# Refining a minibinder against a YolD-like protein

The starting design is a helical minibinder of 86 residues, modelled against a YolD-like family protein from the Bacillus cereus group. All structures and outcomes here are computed, and none has been checked by experiment.

Target sequence: MIQEQNKIKKPLLDQQQLEEIGRILNQSLCREEIHISYYRQGYIHHEMVTVIKIDQYTREVITTDAFRNRSIFTIGEIVDCCLEK

Starting design: NSVSPAMRSRMFRKMAQLSLDQLEEVREKARNMSAKEVAEEIASLVGEGVDVDFESADDERNFYNYLPLVLDLLIDNKEQVLEQQQ

Modelled complex:
């Protein structure tokens, strides 16, 4: 009934991609701004953020951007992280 | 100084070999454990030495924060694999 044009399936990440995400999230927890790519509602979205906290109870990454907006990502939404813009 | 990148990579690779059931069991236990206890449980489960000698408090904190993050990343990935088999 609903036509979902241009939506994609959630990417399945390989082990190297998962390891890199873990490394960058862990490293950036200190201060570095990162480019985060996340899957939400059928699309890949991109945002430049600074990681404030990784909450292991809720499994969320809590961030802020250059405009002081807060964004919260679940661990499972994250499909890529890199230190370069 | 920090725990070597090679050690982090080795821990990741060994944890990735665990089954979803094994990873979920560790996450359930972790709810009642300190970060250090979780790290020790994971090290024991993957057959690594449990004698981790950290060079600084920052190194220790980074290592303890890394392993639960890896746990959650791997669980989500393995769950996605199962869902795609439907």

The binder's fourth helix makes most of the contacts. Its L69 and L73 rest on a nonpolar patch formed by target I21, G22, L25, I54 and I75, while its N77 and Q80 hydrogen-bond to the backbone of the target's K10–L13 loop. From the first helix, F12 lies against target Q15, L18 and E19. Substitutions always refer to the binder.

## Design 1: F12→Y/D76→N

F12 sits against target Q15, L18 and E19, and D76 forms a salt bridge with target K10. Predicted affinity is far lower, and the model finds no reliable binding mode. The added hydroxyl may fit poorly, or the lost charge may matter; the pair cannot separate these effects.

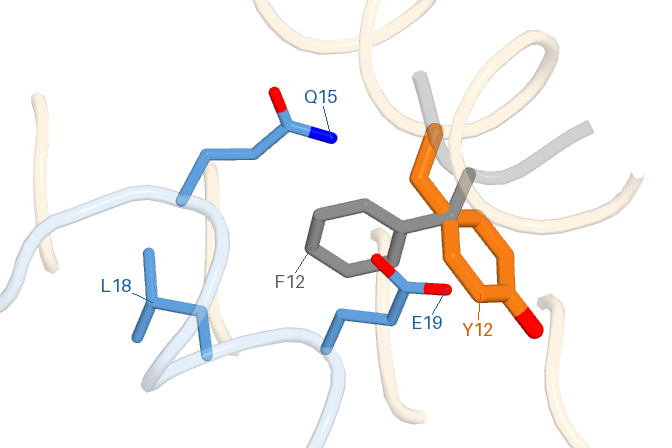
F12→Y near target Q15, L18 and E19, with the old side chain gray, the new one orange and target residues blue. Here and below, any dashes link polar atoms that lie close in one sampled model; the discussion ignores those that don't recur across predictions.

## Design 2: L73→D

L73 contacts target I21 and I75. With aspartate, the design ranks far worse and cannot be placed with confidence. Burying a carboxylate against isoleucines probably costs hydration and offers nothing in return.

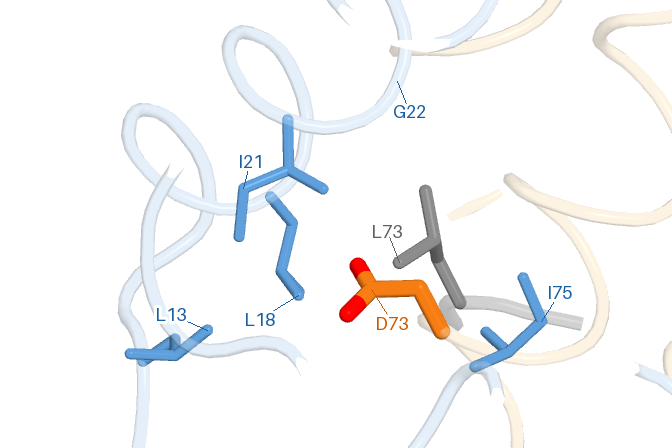
L73→D, laid onto the earlier pose, near target L18, I21 and I75.

## Design 3: L74→M

L74, in the fourth helix, only grazes target L18. The predicted effect is strongly negative. Methionine engages L18 more fully, but binder F12 loses target Q15 and L18, and binder Q80 loses its bond to the K10 backbone. The longer side chain may displace its neighbors.

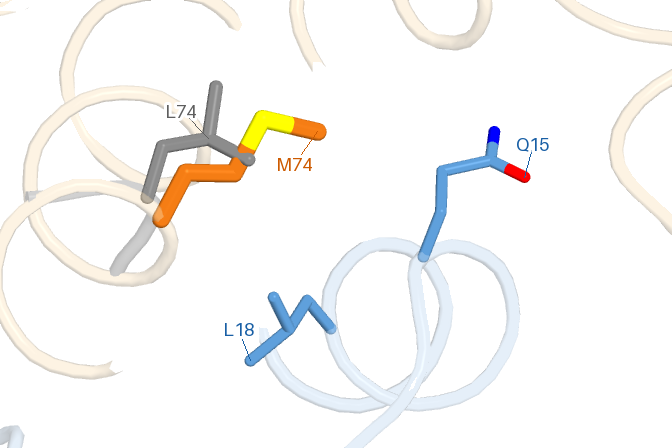
L74→M near target Q15 and L18.

## Design 4: F12→Y/Q84→D

F12 lies on target Q15, L18 and E19, and Q84 touches target L12. This design ranks far worse, with no dependable placement. Tyrosine is shared with design 1, which casts suspicion on it, although it is never tested alone.

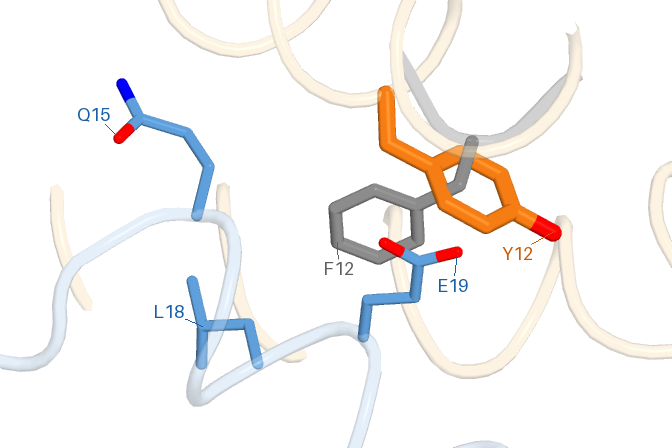
F12→Y beside target Q15, L18 and E19.

## Design 5: L73→F

An aromatic ring replaces the leucine facing target I21 and I75. Predicted affinity falls sharply, and the complex is left uncertain. Since aspartate also fares badly, this site seems to need both nonpolar character and leucine's size and shape.

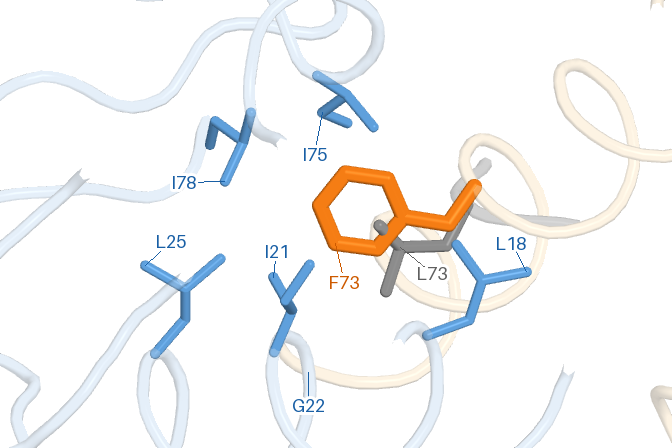
L73→F among target L18, I21, L25 and I75.

## Design 6: Y64→H

Y64, in the fourth helix, has no consistent contact with the target. Predicted affinity is higher, making this the best design so far, and H64 is carried forward.

Histidine itself just brushes target Q56. Elsewhere, binder R27 leaves the like-charged target R59 and hydrogen-bonds to the Q56 backbone, while binder D72 forms a salt bridge with R59. Binder Y66 loses target G22. The benefit may be indirect, arising from a better arrangement of charges.

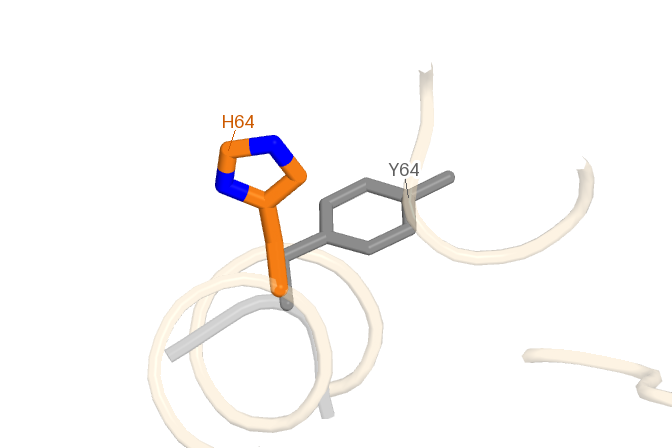
Y64→H, with no target residue near enough to be drawn.

## Design 7: L69→D/D76→P

L69 covers target G22, L25 and I54, and D76 pairs with target K10. The result ranks far below design 6 and has no credible bound arrangement. Either substitution could be responsible: aspartate puts charge on a nonpolar surface, and proline interrupts a helix's backbone hydrogen bonds.

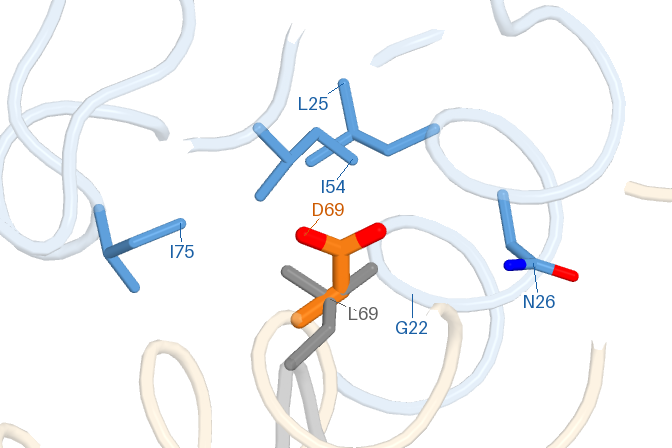
L69→D, laid onto the earlier pose, near target G22, L25 and I54.

## Design 8: N62→S

N62 hydrogen-bonds to target N26. Predicted affinity is essentially unchanged, and design 6 stays. Serine keeps that bond and also makes one involving backbone, so a smaller polar residue appears sufficient.

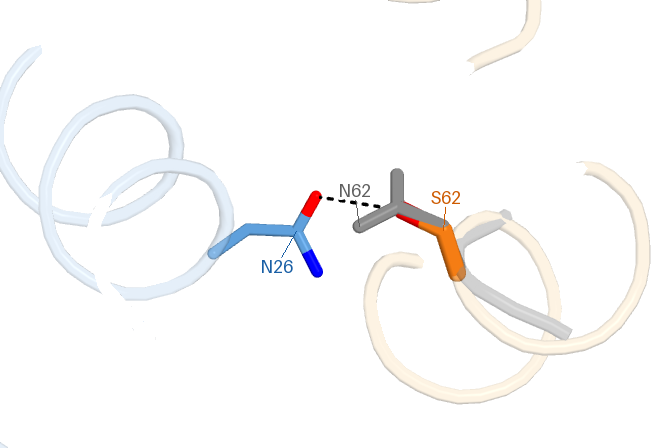
N62→S beside target N26.

## Design 9: L69→I/V81→P

L69 rests on target G22, L25 and I54, and V81 on target L12. The predicted effect is large and negative. Isoleucine keeps leucine's partners and adds N26, but proline loses L12. Binder Q80 lets go of target K10, and the D72 salt bridge to target R59 disappears. Proline may distort the helix end, though isoleucine could contribute to the loss.

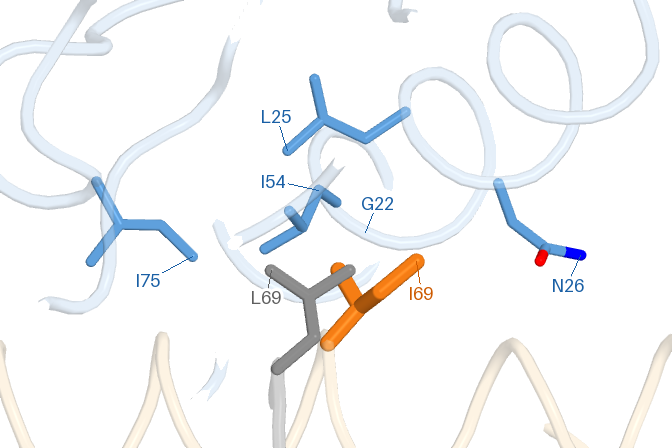
L69→I near target G22, L25, N26 and I54.

## Design 10: L74→M

The leucine at the edge of target L18 becomes methionine again, now with H64 present. The design ranks far worse. Methionine makes no lasting target contact, binder Q80 loses its bonds to the K10 and P11 backbone, and binder N62 loses a bond to target N26. As in design 3, the damage appears elsewhere, suggesting that L74 helps position the interface.

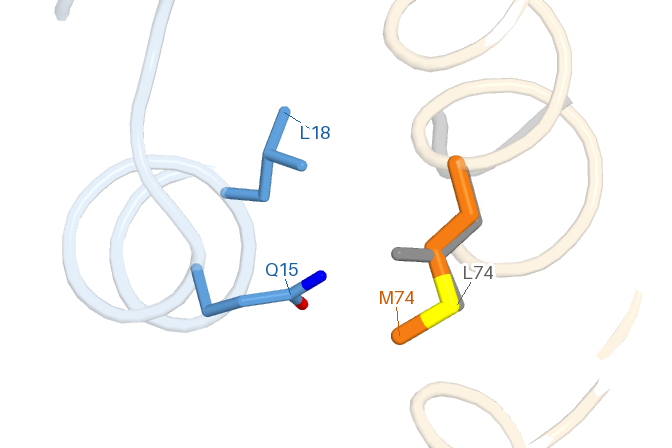
L74→M in the vicinity of target Q15 and L18.

## Design 11: R8→K/P68→I

R8, in the first helix, hydrogen-bonds to target N26, and P68, in the fourth, touches target Q56. The predicted effect is positive. This becomes the best design so far, and K8 and I68 are carried forward with H64.

Both new residues keep the same partners, and binder D76 loses contact with target G76, so the contacts do not explain the gain. Removing proline may steady the helix, but neither substitution is tested alone.

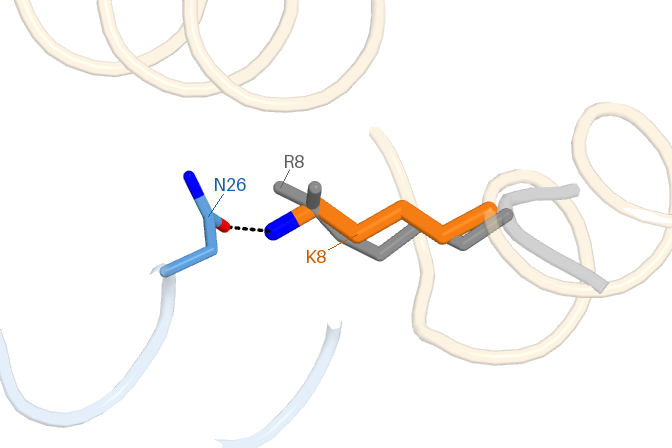
R8→K beside target N26.

## Design 12: D72→F/L74→Y

D72 lies against target R59, and L74 skims target L18. Predicted affinity is much lower than for design 11. Phenylalanine reaches target Q56, R59 and I75, and tyrosine settles against L18, but binder R27 and N65 lose their hydrogen bonds to Q56. The rings may gain contact at the price of shifting polar partners apart.

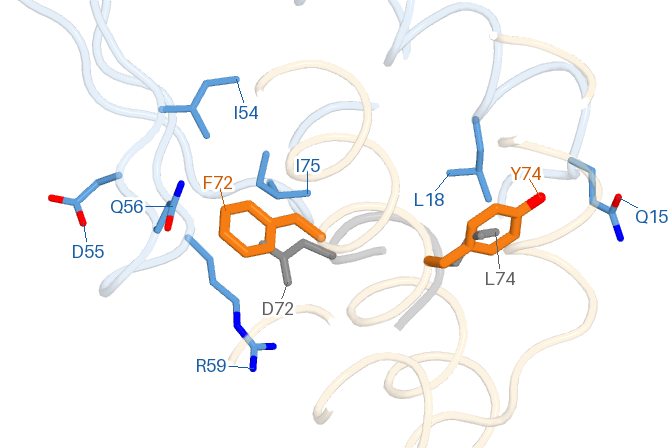
D72→F/L74→Y near target L18, Q56, R59 and I75.

## Design 13: Y66→F

Y66 leans on target N26. The design ranks about level with design 11, which is retained. Phenylalanine keeps N26 and adds G22, suggesting that the hydroxyl is dispensable.

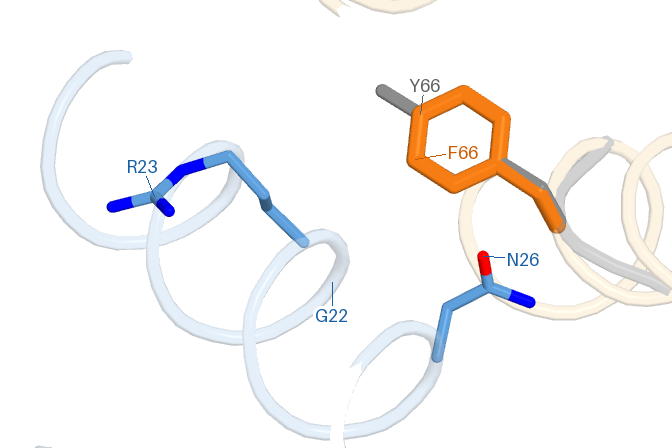
Y66→F near target G22, R23 and N26.

## Design 14: R27→I/L69→I

R27, in the second helix, bonds to the backbone of target Q56, while L69 covers target G22, L25 and I54. Together the substitutions lower predicted affinity. I27 no longer holds the target, and binder N65 also loses its bond to Q56. I69 retains leucine's contacts and adds N26. The missing hydrogen bonds are a plausible cause, though isoleucine's different branching at position 69 may also count.

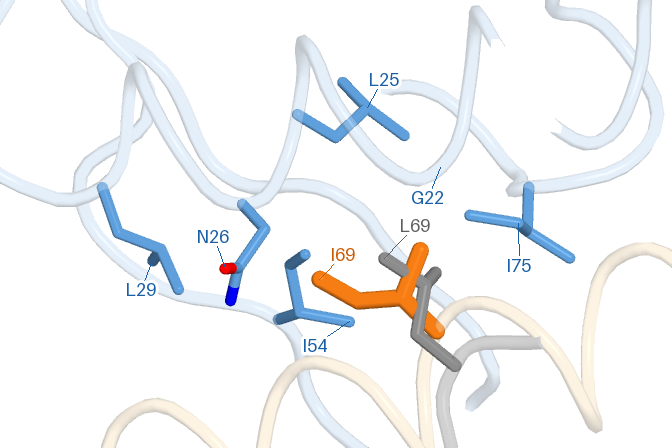
L69→I among target G22, L25, N26 and I54.

## Design 15: A16→Q

A16, in the first helix, touches target Q15. The predicted effect is neutral, so alanine stays. Glutamine meets the same partner, and its extra length seems to find nothing useful.

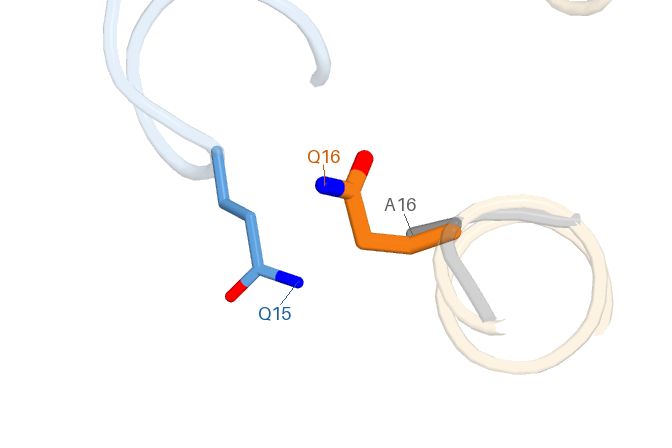
A16→Q beside target Q15.

## Design 16: Q80→E

Q80 hydrogen-bonds to the backbone of target K10 and P11 and lies against K10 and L12. Predicted affinity hardly moves, and glutamine is kept. Glutamate cannot donate hydrogen bonds and loses the backbone links, but it forms a salt bridge with K10, whose backbone binder Q84 now engages. These exchanges may roughly cancel.

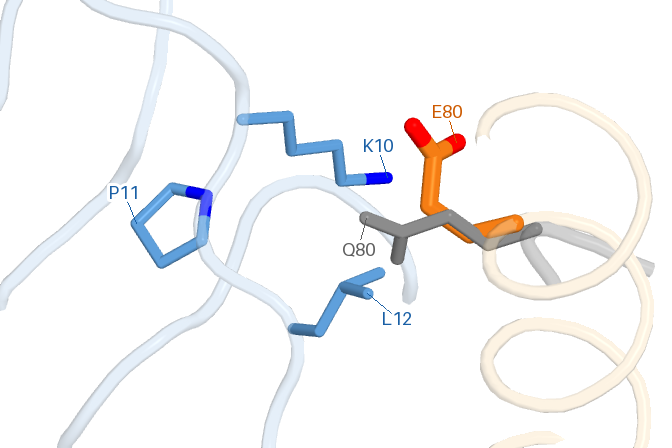
Q80→E near target K10, P11 and L12.

## Design 17: R31→Y

R31, in a binder loop, makes glancing contact with target Y57. The ranking is much the same, and arginine remains. Tyrosine sits more fully against Y57, but this peripheral contact appears to add little.

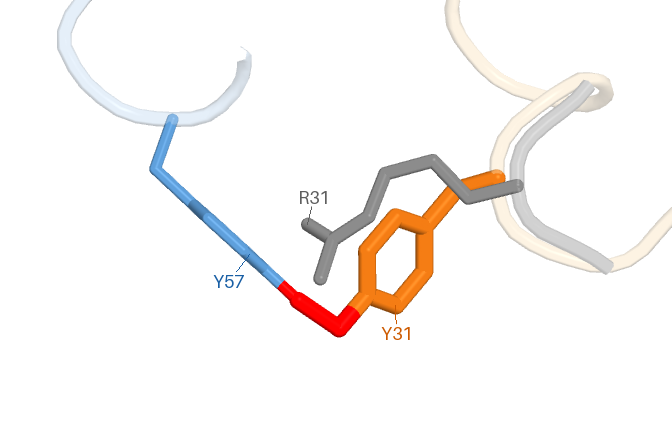
R31→Y beside target Y57.

## Design 18: A16→L/D72→S

A16 meets target Q15, and D72 meets target R59. This pair ranks worse than the best design so far. Leucine keeps Q15, while serine only skims R59 and I75. Binder D76 now pairs with R59, and binder N65 loses its bond to target Q56. Because position 16 tolerates glutamine, serine is the likelier cause, but leucine is not cleared.

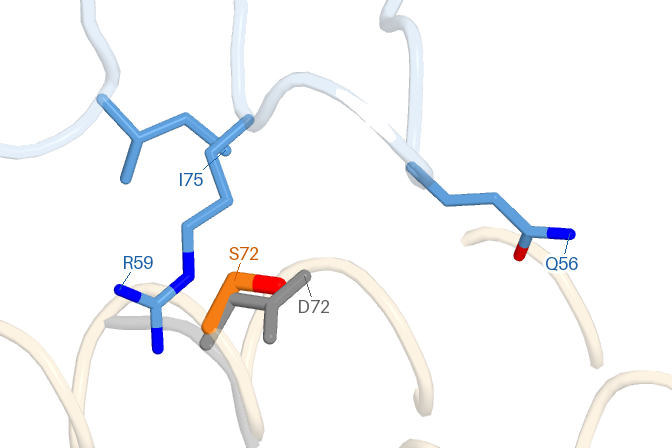
D72→S near target Q56, R59 and I75.

## Design 19: L69→A

Alanine replaces the leucine covering target G22, L25 and I54. Predicted affinity is lower. The methyl group makes only faint contact with I54 and I75, and binder N62 loses a bond to target N26. The nonpolar patch is probably left underfilled.

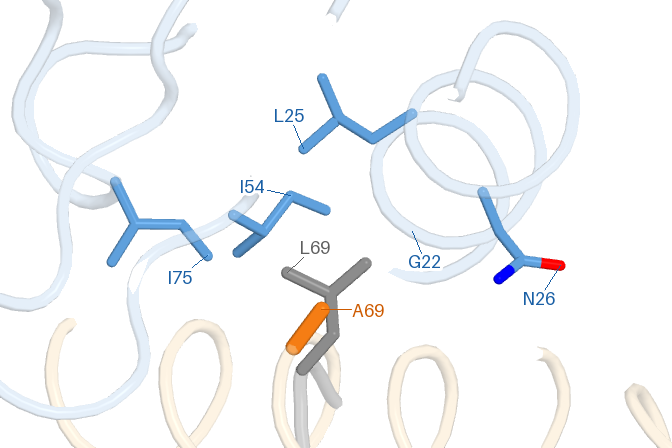
L69→A near target G22, L25, I54 and I75.

## The resulting design

Design 11, carrying R8→K/Y64→H/P68→I, is the best overall. It ranks far better than the start, and its interface is predicted with confidence.

Final design: NSVSPAMKSRMFRKMAQLSLDQLEEVREKARNMSAKEVAEEIASLVGEGVDVDFESADDERNFHNYLILVLDLLIDNKEQVLEQQQ

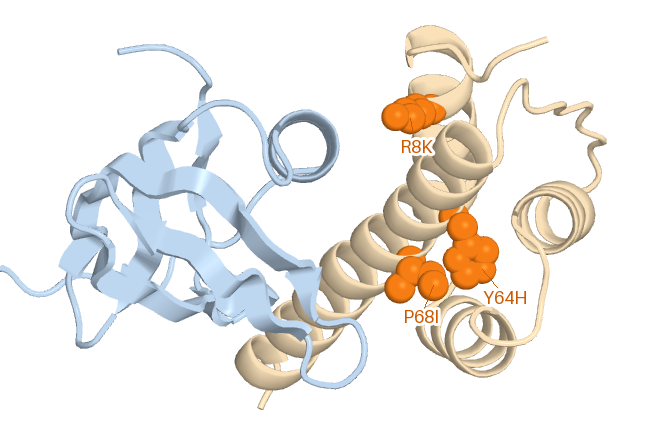
The final complex, with the target pale blue, the binder pale orange and side chains that differ from the start as orange spheres.

## What this target wants

The predictions favor leucines at binder positions 69 and 73, covering target I21, G22, L25, I54 and I75. Alanine at 69 and either aspartate or phenylalanine at 73 are unfavorable. Leucine is also preferred at 74, despite its slight contact. F12 is best left against target L18, though the evidence comes from paired substitutions.

Around this core, the preferred design supplies polar partners: K8 and N62 for target N26, R27 and N65 for target Q56, D72 for target R59, and N77 and Q80 for the target's K10–L13 backbone. Histidine is favored over tyrosine at 64, and K8 and I68 are favored as a pair. Binder positions 16, 31, 62, 66 and 80 each tolerate an alternative without predicted gain.

The predictions argue against charge on the nonpolar patch, proline in the fourth helix, and bulky side chains that gain local contact while costing hydrogen bonds nearby.